The target is an O-acetyl-ADP-ribose deacetylase from Planctomycetota, or possibly one domain of it, and the binder is a nanobody.

Target sequence: MQINIQVGDVLEVAADVLISTANPWLNLSGGVNGAILSAVGPPIQEELHAHLRSQGISSVPAGTVVQSSSGNLPFDCILHAVAIDPFYDSTVDLVRHTVVTALELAIKAGATTISTPTLATGYGPMSIADFGTAVAPLASESRFDGLSLTIVVRSEEHRSELSEAISVAQTQT

Starting nanobody: QVQLVETGGGLVQPGGSLRLSCTASGFLSSYDIVTWYRQAPGKQRELVAVIMRNTGYTNYTDSVRGRFTISRDNTKNMVYLQMNSLKPEDTAVYYCNVFPNRSWGQGTQVTVSS

In silico complex, binder last:
Amino acid sequence: MQINIQVGDVLEVAADVLISTANPWLNLSGGVNGAILSAVGPPIQEELHAHLRSQGISSVPAGTVVQSSSGNLPFDCILHAVAIDPFYDSTVDLVRHTVVTALELAIKAGATTISTPTLATGYGPMSIADFGTAVAPLASESRFDGLSLTIVVRSEEHRSELSEAISVAQTQT
Amino acid sequence: QVQLVETGGGLVQPGGSLRLSCTASGFLSSYDIVTWYRQAPGKQRELVAVIMRNTGYTNYTDSVRGRFTISRDNTKNMVYLQMNSLKPEDTAVYYCNVFPNRSWGQGTQVTVSS
């Protein structure tokens, strides 16, 4: 899998699929989620809450990925990746598992290009470097060959931090 | 198809202990996320505890942290919830499940009453 890093707005970086950071209550509020809700409109929030109602639960565990429509955004669908638990905790391994689940769903959807922000780093406990450590080993996994993952960060400082973390993780076997 | 069977519920006094068991055919080989939810009358199922099979990650809702312990036995395809220092507020039907979600089992009733 090819990993690319861009500075910008993840909603403006076209791909076959968007991975979005999600909370365990599947509420589209604040940050990337608020921008998705504004761009797509109320039906996407209903798609996510229908997932909770169909299961009779108030929240999902970390590692959950839920697919939705994308409205007018430049993606075929959105994969809402829950990389933080309802107790506001996460780990590098939990983030990696969540990304793997999202990539497998993207492959099943016929995607070859995927865009993502960093997961669990905004309102979550993970650093940009922790996200880099989580995704770095996935680049060499044969099941993801032919995929292009673009990680979109908000600043040059975050791009440099992420690039260094990926480089370090790949040189440490 | 995964079938989930919860056992170990019962009536217990405040301060008592119970150990719940979740048995599922093949789930440890096919699913990484195992949960305990509970449902009090008139409420939705709430997440109580989580274990991730491949990493050993565990977490708990604040109201049970330090009192409940989720664990697993891969050789027996079992997941456990050890519940200590039980309180009346813990009274609920307890369900285990895997994610992505499967059909809910019948659950096991836990009643904490003097």

The site takes in a target loop running from Gly56 to Ala62, the residues flanking it, a second loop carrying Asp85, Pro86 and Phe87, and a helix presenting Asp93, Leu94 and His97. The nanobody meets this surface with both its framework and its CDR loops. Residues are numbered sequentially along each chain, not by an antibody scheme.

However plausible they look, all the structures and binding effects here are computed, not measured. Each design is compared with the parent sequence, meaning the best one so far.

## Design 1: position 57

The mutation is Tyr57→Val, in the binder's CDR2. The tyrosine hydrogen-bonds to target Asp85 and lies against Thr91 and Leu94. Relative to the parent sequence, predicted binding deteriorates, and no reliable pose emerges. Valine is short and has no hydroxyl, so it probably gives up both the hydrogen bond and much of the packing.

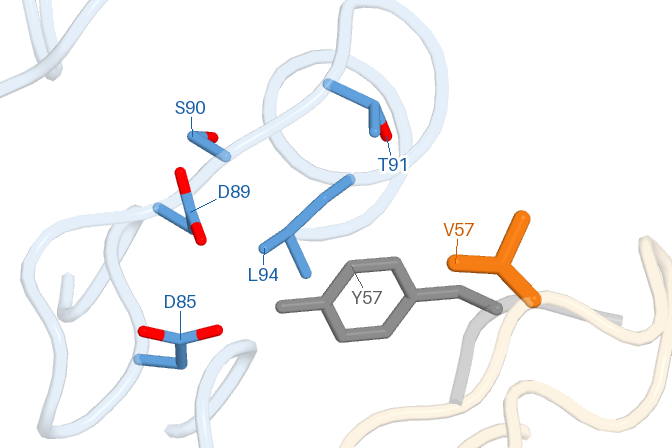
Tyr57→Val near target Asp85, Thr91 and Leu94, with the old side chain gray, the new one orange and target residues blue. Dashes in these pictures mark polar contacts in a single prediction; some don't hold up in repeat predictions, and the text doesn't count them.

## Design 2: positions 32 and 102

This design pairs Asp32→Glu in CDR1 with Arg102→Leu in CDR3. Asp32 hydrogen-bonds to target His97 and packs against it, while Arg102 has no consistent partner. Once both are in the sequence, affinity is expected to be much higher, and this becomes the parent sequence.

Glu32 still rests on His97 but lacks the hydrogen bond, and Leu102 only grazes target Gln55. Elsewhere, the binder's Arg45 gains a backbone hydrogen bond to target Ser58. These modest shifts do not readily explain so large a gain, and neither mutation can be credited alone.

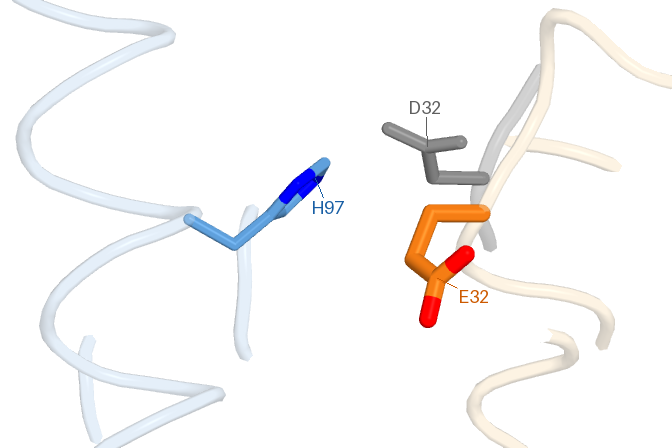
Asp32→Glu beside target His97.

## Design 3: positions 57 and 99

Tyr57→Gln comes with Phe99→Leu in CDR3. The tyrosine contacts target Asp85, Thr91 and Leu94, and the phenylalanine sits on target Pro61. Under this pair, modelled binding is much worse, with no dependable placement of the nanobody. Both mutations remove an aromatic ring from the interface, and this design cannot tell their effects apart.

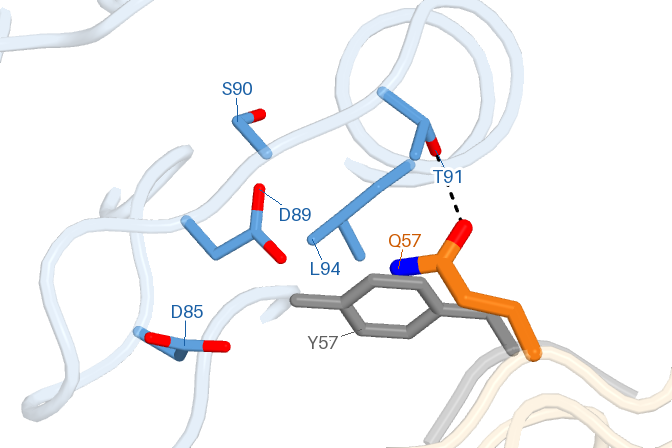
Tyr57→Gln near target Asp85, Thr91 and Leu94.

## Design 4: position 59

Asn59→Ile changes a CDR2 residue that hydrogen-bonds to target Asp85 and leans on Phe87. The predicted interface is far less stable, and the pose is uncertain. Isoleucine could in principle pack against a phenyl ring, but its side chain cannot donate a hydrogen bond. It likely leaves the Asp85 carboxylate beside a greasy group in place of a polar partner.

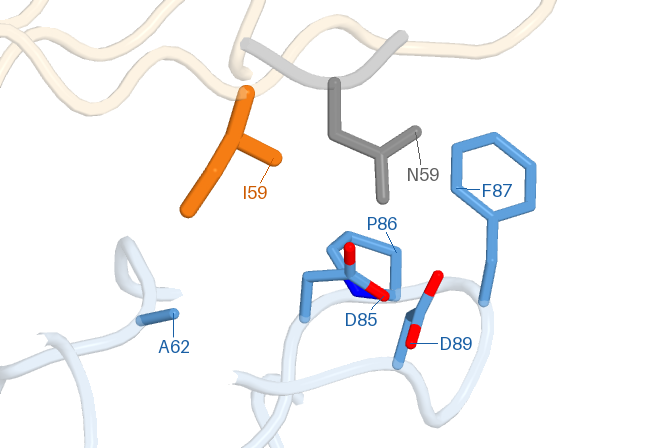
Asn59→Ile near target Asp85, Pro86 and Phe87.

## Design 5: position 33

Next comes Ile33→Arg in CDR1. In the parent sequence, the isoleucine packs against target Pro61 and His97. The calculations indicate that this mutation strongly disfavors complex formation, and they settle on no clear pose. A long, charged side chain is probably hard to accommodate where a compact hydrocarbon meets two rings.

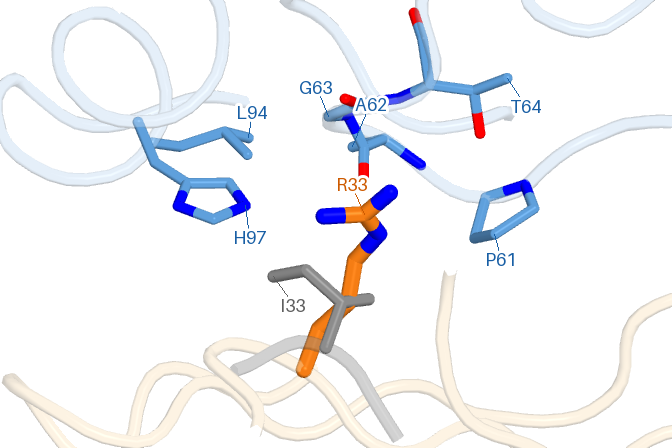
Ile33→Arg among target Pro61, Leu94 and His97.

## Design 6: positions 33 and 102

Ile33→Leu is combined with Leu102→Arg, which restores the starting residue. Ile33 touches target Pro61 and His97, and Leu102 brushes Gln55. Against the parent sequence, predicted binding deteriorates sharply, with no trustworthy pose. Leucine branches farther from the backbone than isoleucine and may fit less well at 33, or the returning arginine may undo the earlier gain. Both could contribute.

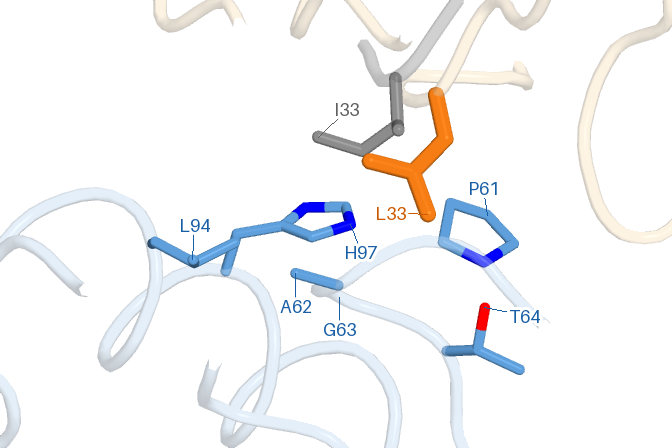
Ile33→Leu among target Pro61, Leu94 and His97.

## Design 7: positions 33 and 57

The mutations are Ile33→Tyr and Tyr57→Phe. Ile33 lies on target Pro61 and His97, while Tyr57 spans Asp85, Thr91 and Leu94. With both in place, affinity is expected to be much lower, and no convincing complex forms in the model. Phenylalanine keeps the ring at 57 but lacks the hydroxyl for Asp85, and tyrosine may crowd position 33. Either could be responsible.

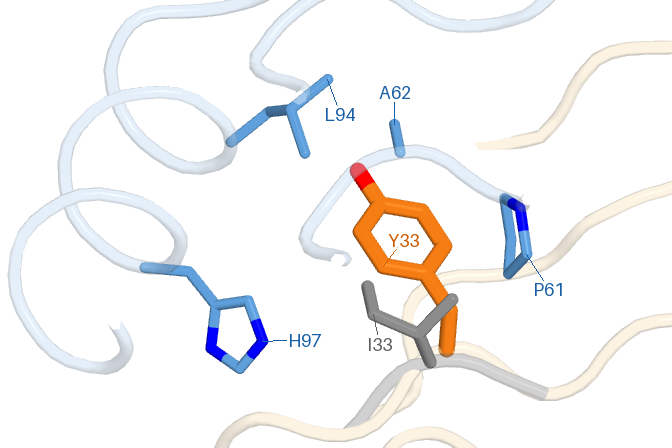
Ile33→Tyr near target Pro61, Leu94 and His97.

## Design 8: position 57

Here Tyr57→Gln is made alone, replacing the side chain that bonds to target Asp85 and covers Thr91 and Leu94. Computed binding is much worse, and the pose is unresolved. This mutation is therefore enough to account for design 3. Glutamine can donate hydrogen bonds, so polarity alone seems insufficient: the reach and flat packing surface of tyrosine probably matter too.

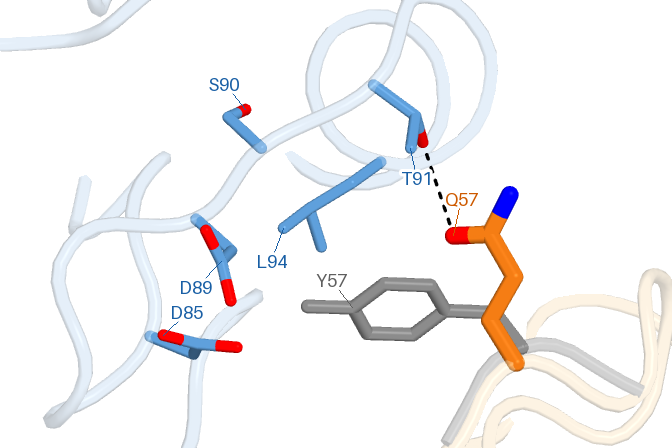
Tyr57→Gln with target Asp85, Thr91 and Leu94 nearby.

## Design 9: position 101

Asn101→Asp alters a CDR3 residue that makes only glancing contact with target Gln55. The modelled interface is far less stable, with no well-defined pose. So slight a contact does not explain the loss. The shape hardly changes, so the new negative charge or the missing amide may disturb the binder's own loop.

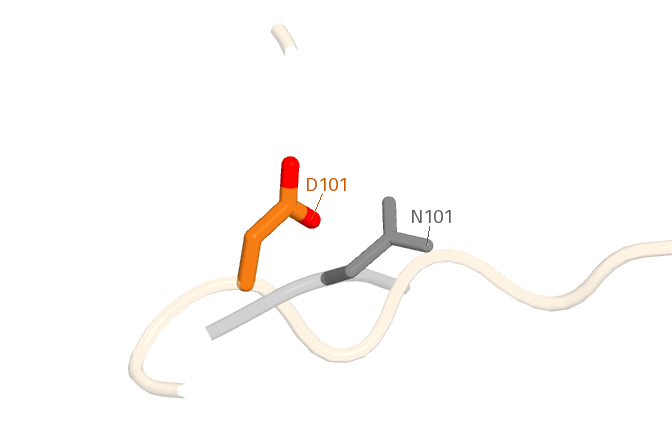
Asn101→Asp, with no target residue close enough to be drawn.

## Design 10: positions 57 and 99

Tyr57→Val is now joined by Phe99→Leu. The old residues contact target Asp85, Thr91 and Leu94 from position 57, and Pro61 from position 99. The calculations indicate that the pair strongly disfavors the complex, leaving its geometry in doubt. Valine at 57 was already unfavorable in design 1, so this says little about leucine at 99.

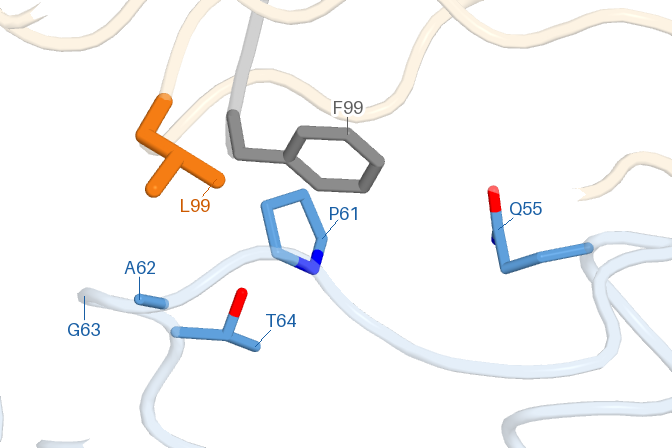
Phe99→Leu near target Pro61, Gly63 and Thr64.

## Design 11: position 33

Ile33→His replaces the side chain resting on target Pro61 and His97. Relative to the parent sequence, predicted binding falls steeply, and no reliable pose is found. Histidine is flat and polar, unlike isoleucine. Together with the arginine result, this suggests that the position needs a compact, nonpolar shape.

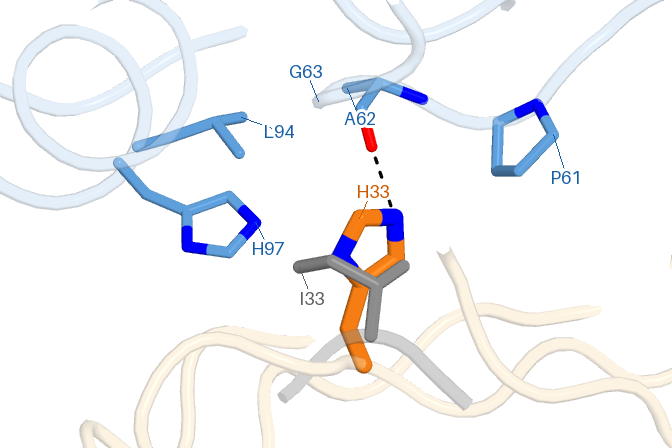
Ile33→His near target Pro61, Leu94 and His97.

## Design 12: position 99

Phe99→Leu is made by itself, at the residue that packs on target Pro61. Once it is in the sequence, affinity is expected to be higher, and this design becomes the parent sequence.

Leu99 keeps Pro61 and also reaches target Gly63, while the binder's Ile33 loses its contact with Pro61. The smaller, branched side chain may settle against the target backbone more closely than a rigid ring can. In hindsight, the position 57 mutations probably masked this benefit in designs 3 and 10.

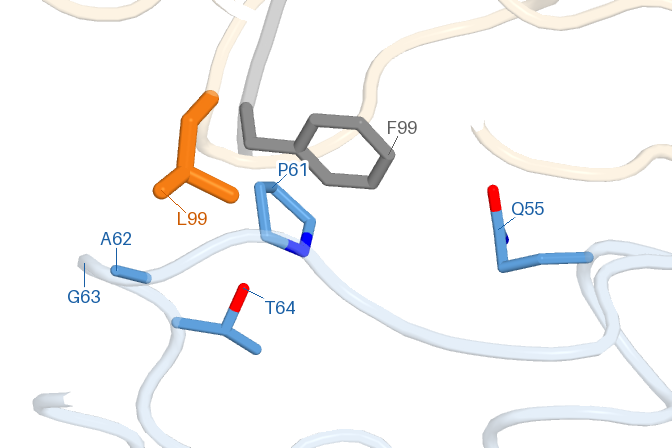
Phe99→Leu beside target Pro61, Gly63 and Thr64.

## Design 13: position 32

Glu32→Leu changes the CDR1 residue that lies against target His97 without hydrogen-bonding to it. Under this mutation, predicted binding is better, and the design is carried forward as the parent sequence.

Leu32 also packs on His97. Across the interface, Leu102 gains a backbone hydrogen bond to target Gln55, and the binder's Trp104 loses its bond to that residue's backbone. Leucine plausibly covers the histidine ring without the cost of partly burying a carboxylate.

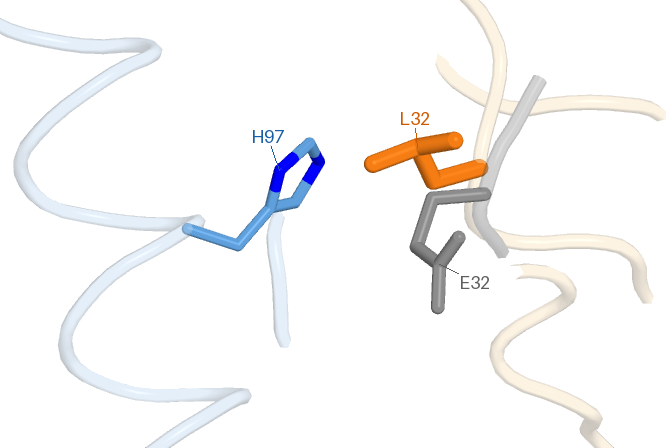
Glu32→Leu beside target His97.

## Design 14: positions 33 and 99

This design makes Ile33→Glu and Leu99→Met. In the current parent sequence, Ile33 packs against target Leu94 and His97, and Leu99 against Pro61, Gly63 and Thr64. The computed interface is far less stable, with no dependable pose. A charge beside Leu94 is a likely cause, in keeping with the other polar replacements at 33, but the effect of methionine is not isolated.

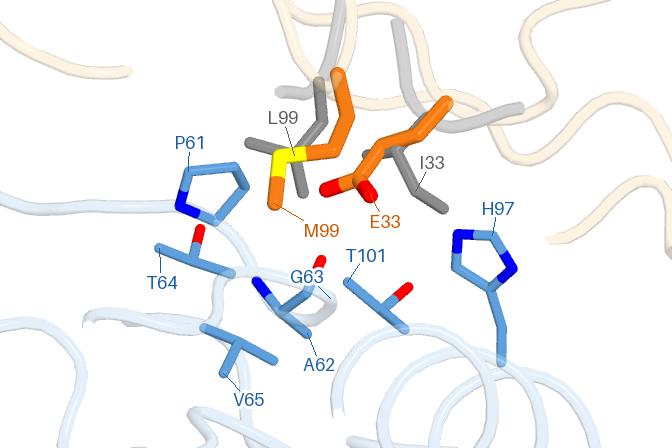
Leu99→Met and Ile33→Glu, laid onto the earlier design's pose, near target Pro61, Gly63, Thr64 and His97.

## Design 15: position 99

Leu99→Lys replaces the side chain covering target Pro61, Gly63 and Thr64. The calculations indicate that it strongly disfavors complex formation, and the nanobody's placement becomes uncertain. None of these target residues offers a negative charge, so the lysine amine would probably lose water without gaining a salt bridge.

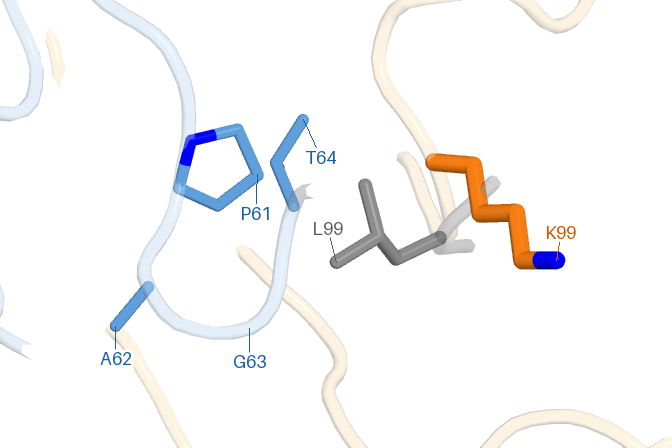
Leu99→Lys near target Pro61, Gly63 and Thr64.

## Design 16: positions 52 and 99

Met52→Phe in CDR2 accompanies the reversion Leu99→Phe. Met52 lies along target Asp93, Leu94 and His97, and Leu99 touches Pro61, Gly63 and Thr64. Compared with the parent sequence, predicted binding deteriorates greatly, and no clear pose remains. The reversion presumably gives back the gain of design 12. Earlier designs docked with Phe99, however, so a stiff ring replacing flexible methionine may add to the loss.

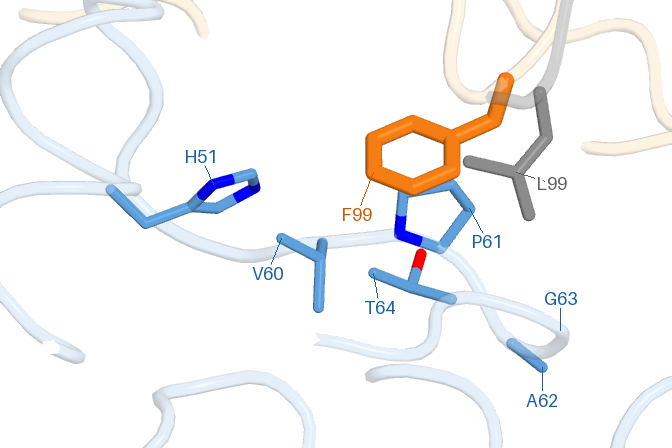
Leu99→Phe near target Pro61, Gly63 and Thr64.

## Design 17: position 99

The mutation is Leu99→Arg, again at the residue against target Pro61, Gly63 and Thr64. With it in the sequence, affinity is expected to be much lower, and the model gives no convincing pose. As with lysine, a long, positively charged side chain seems poorly matched to this small, uncharged patch.

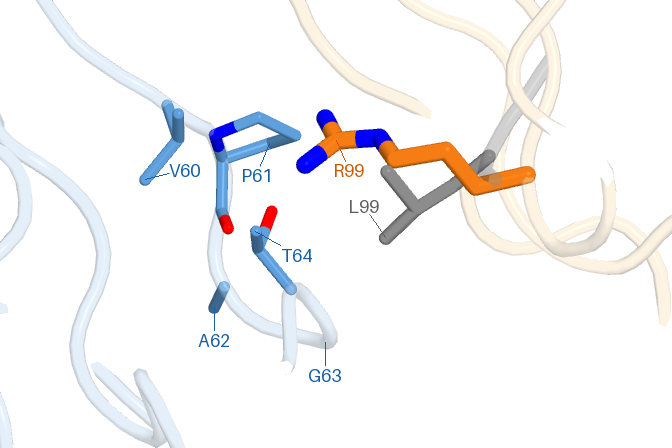
Leu99→Arg, laid onto the earlier design's pose, near target Pro61, Gly63 and Thr64.

## What the target wants

The best sequence overall is design 13, which differs from the start by Asp32→Leu, Phe99→Leu and Arg102→Leu. It is predicted to bind far better than the starting nanobody, with a confidently modelled interface.

Final nanobody: QVQLVETGGGLVQPGGSLRLSCTASGFLSSYLIVTWYRQAPGKQRELVAVIMRNTGYTNYTDSVRGRFTISRDNTKNMVYLQMNSLKPEDTAVYYCNVLPNLSWGQGTQVTVSS

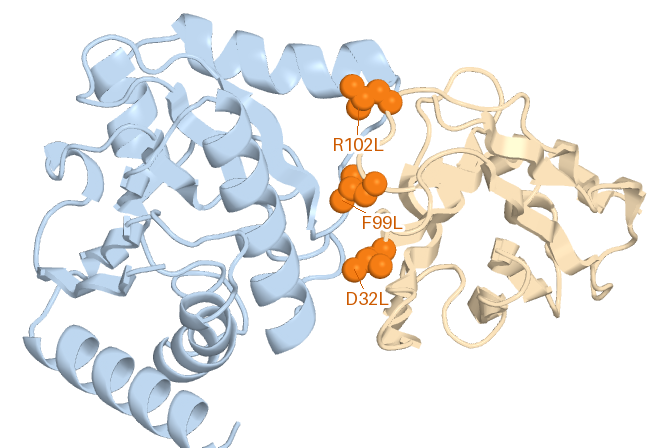
The final complex, with the target pale blue, the binder pale orange and the side chains that differ from the start as orange spheres.

Much of the modelled interface rests on framework residues that were never varied. The binder's Tyr37, Gln44, Arg45 and Trp104 surround target Ile57 and hydrogen-bond along the stretch from Gln55 to Ser59. Its Thr35 in CDR1 and Leu47 meet target Pro61, and Leu47 and Thr61 meet target Phe87.

At target Asp85, the predictions favor keeping the binder's hydrogen-bond donors, Asn59 and Tyr57, with the tyrosine ring also covering Thr91 and Leu94. Along the helix bearing Leu94 and His97, they favor nonpolar side chains: leucine at 32, isoleucine at 33 and, on thinner evidence, methionine at 52. Against target Pro61, Gly63 and Thr64, they prefer leucine at 99 to phenylalanine. Leucine at 102, beside target Gln55, belongs to the favored combination, though it was never tested alone.

The predictions argue against charged or polar residues at binder position 33, positive charge at 99, valine or glutamine at 57, isoleucine at 59 and aspartate at 101. Overall, they favor well-fitted aliphatic side chains over the target's Pro61 and His97, with polar partners kept for Asp85.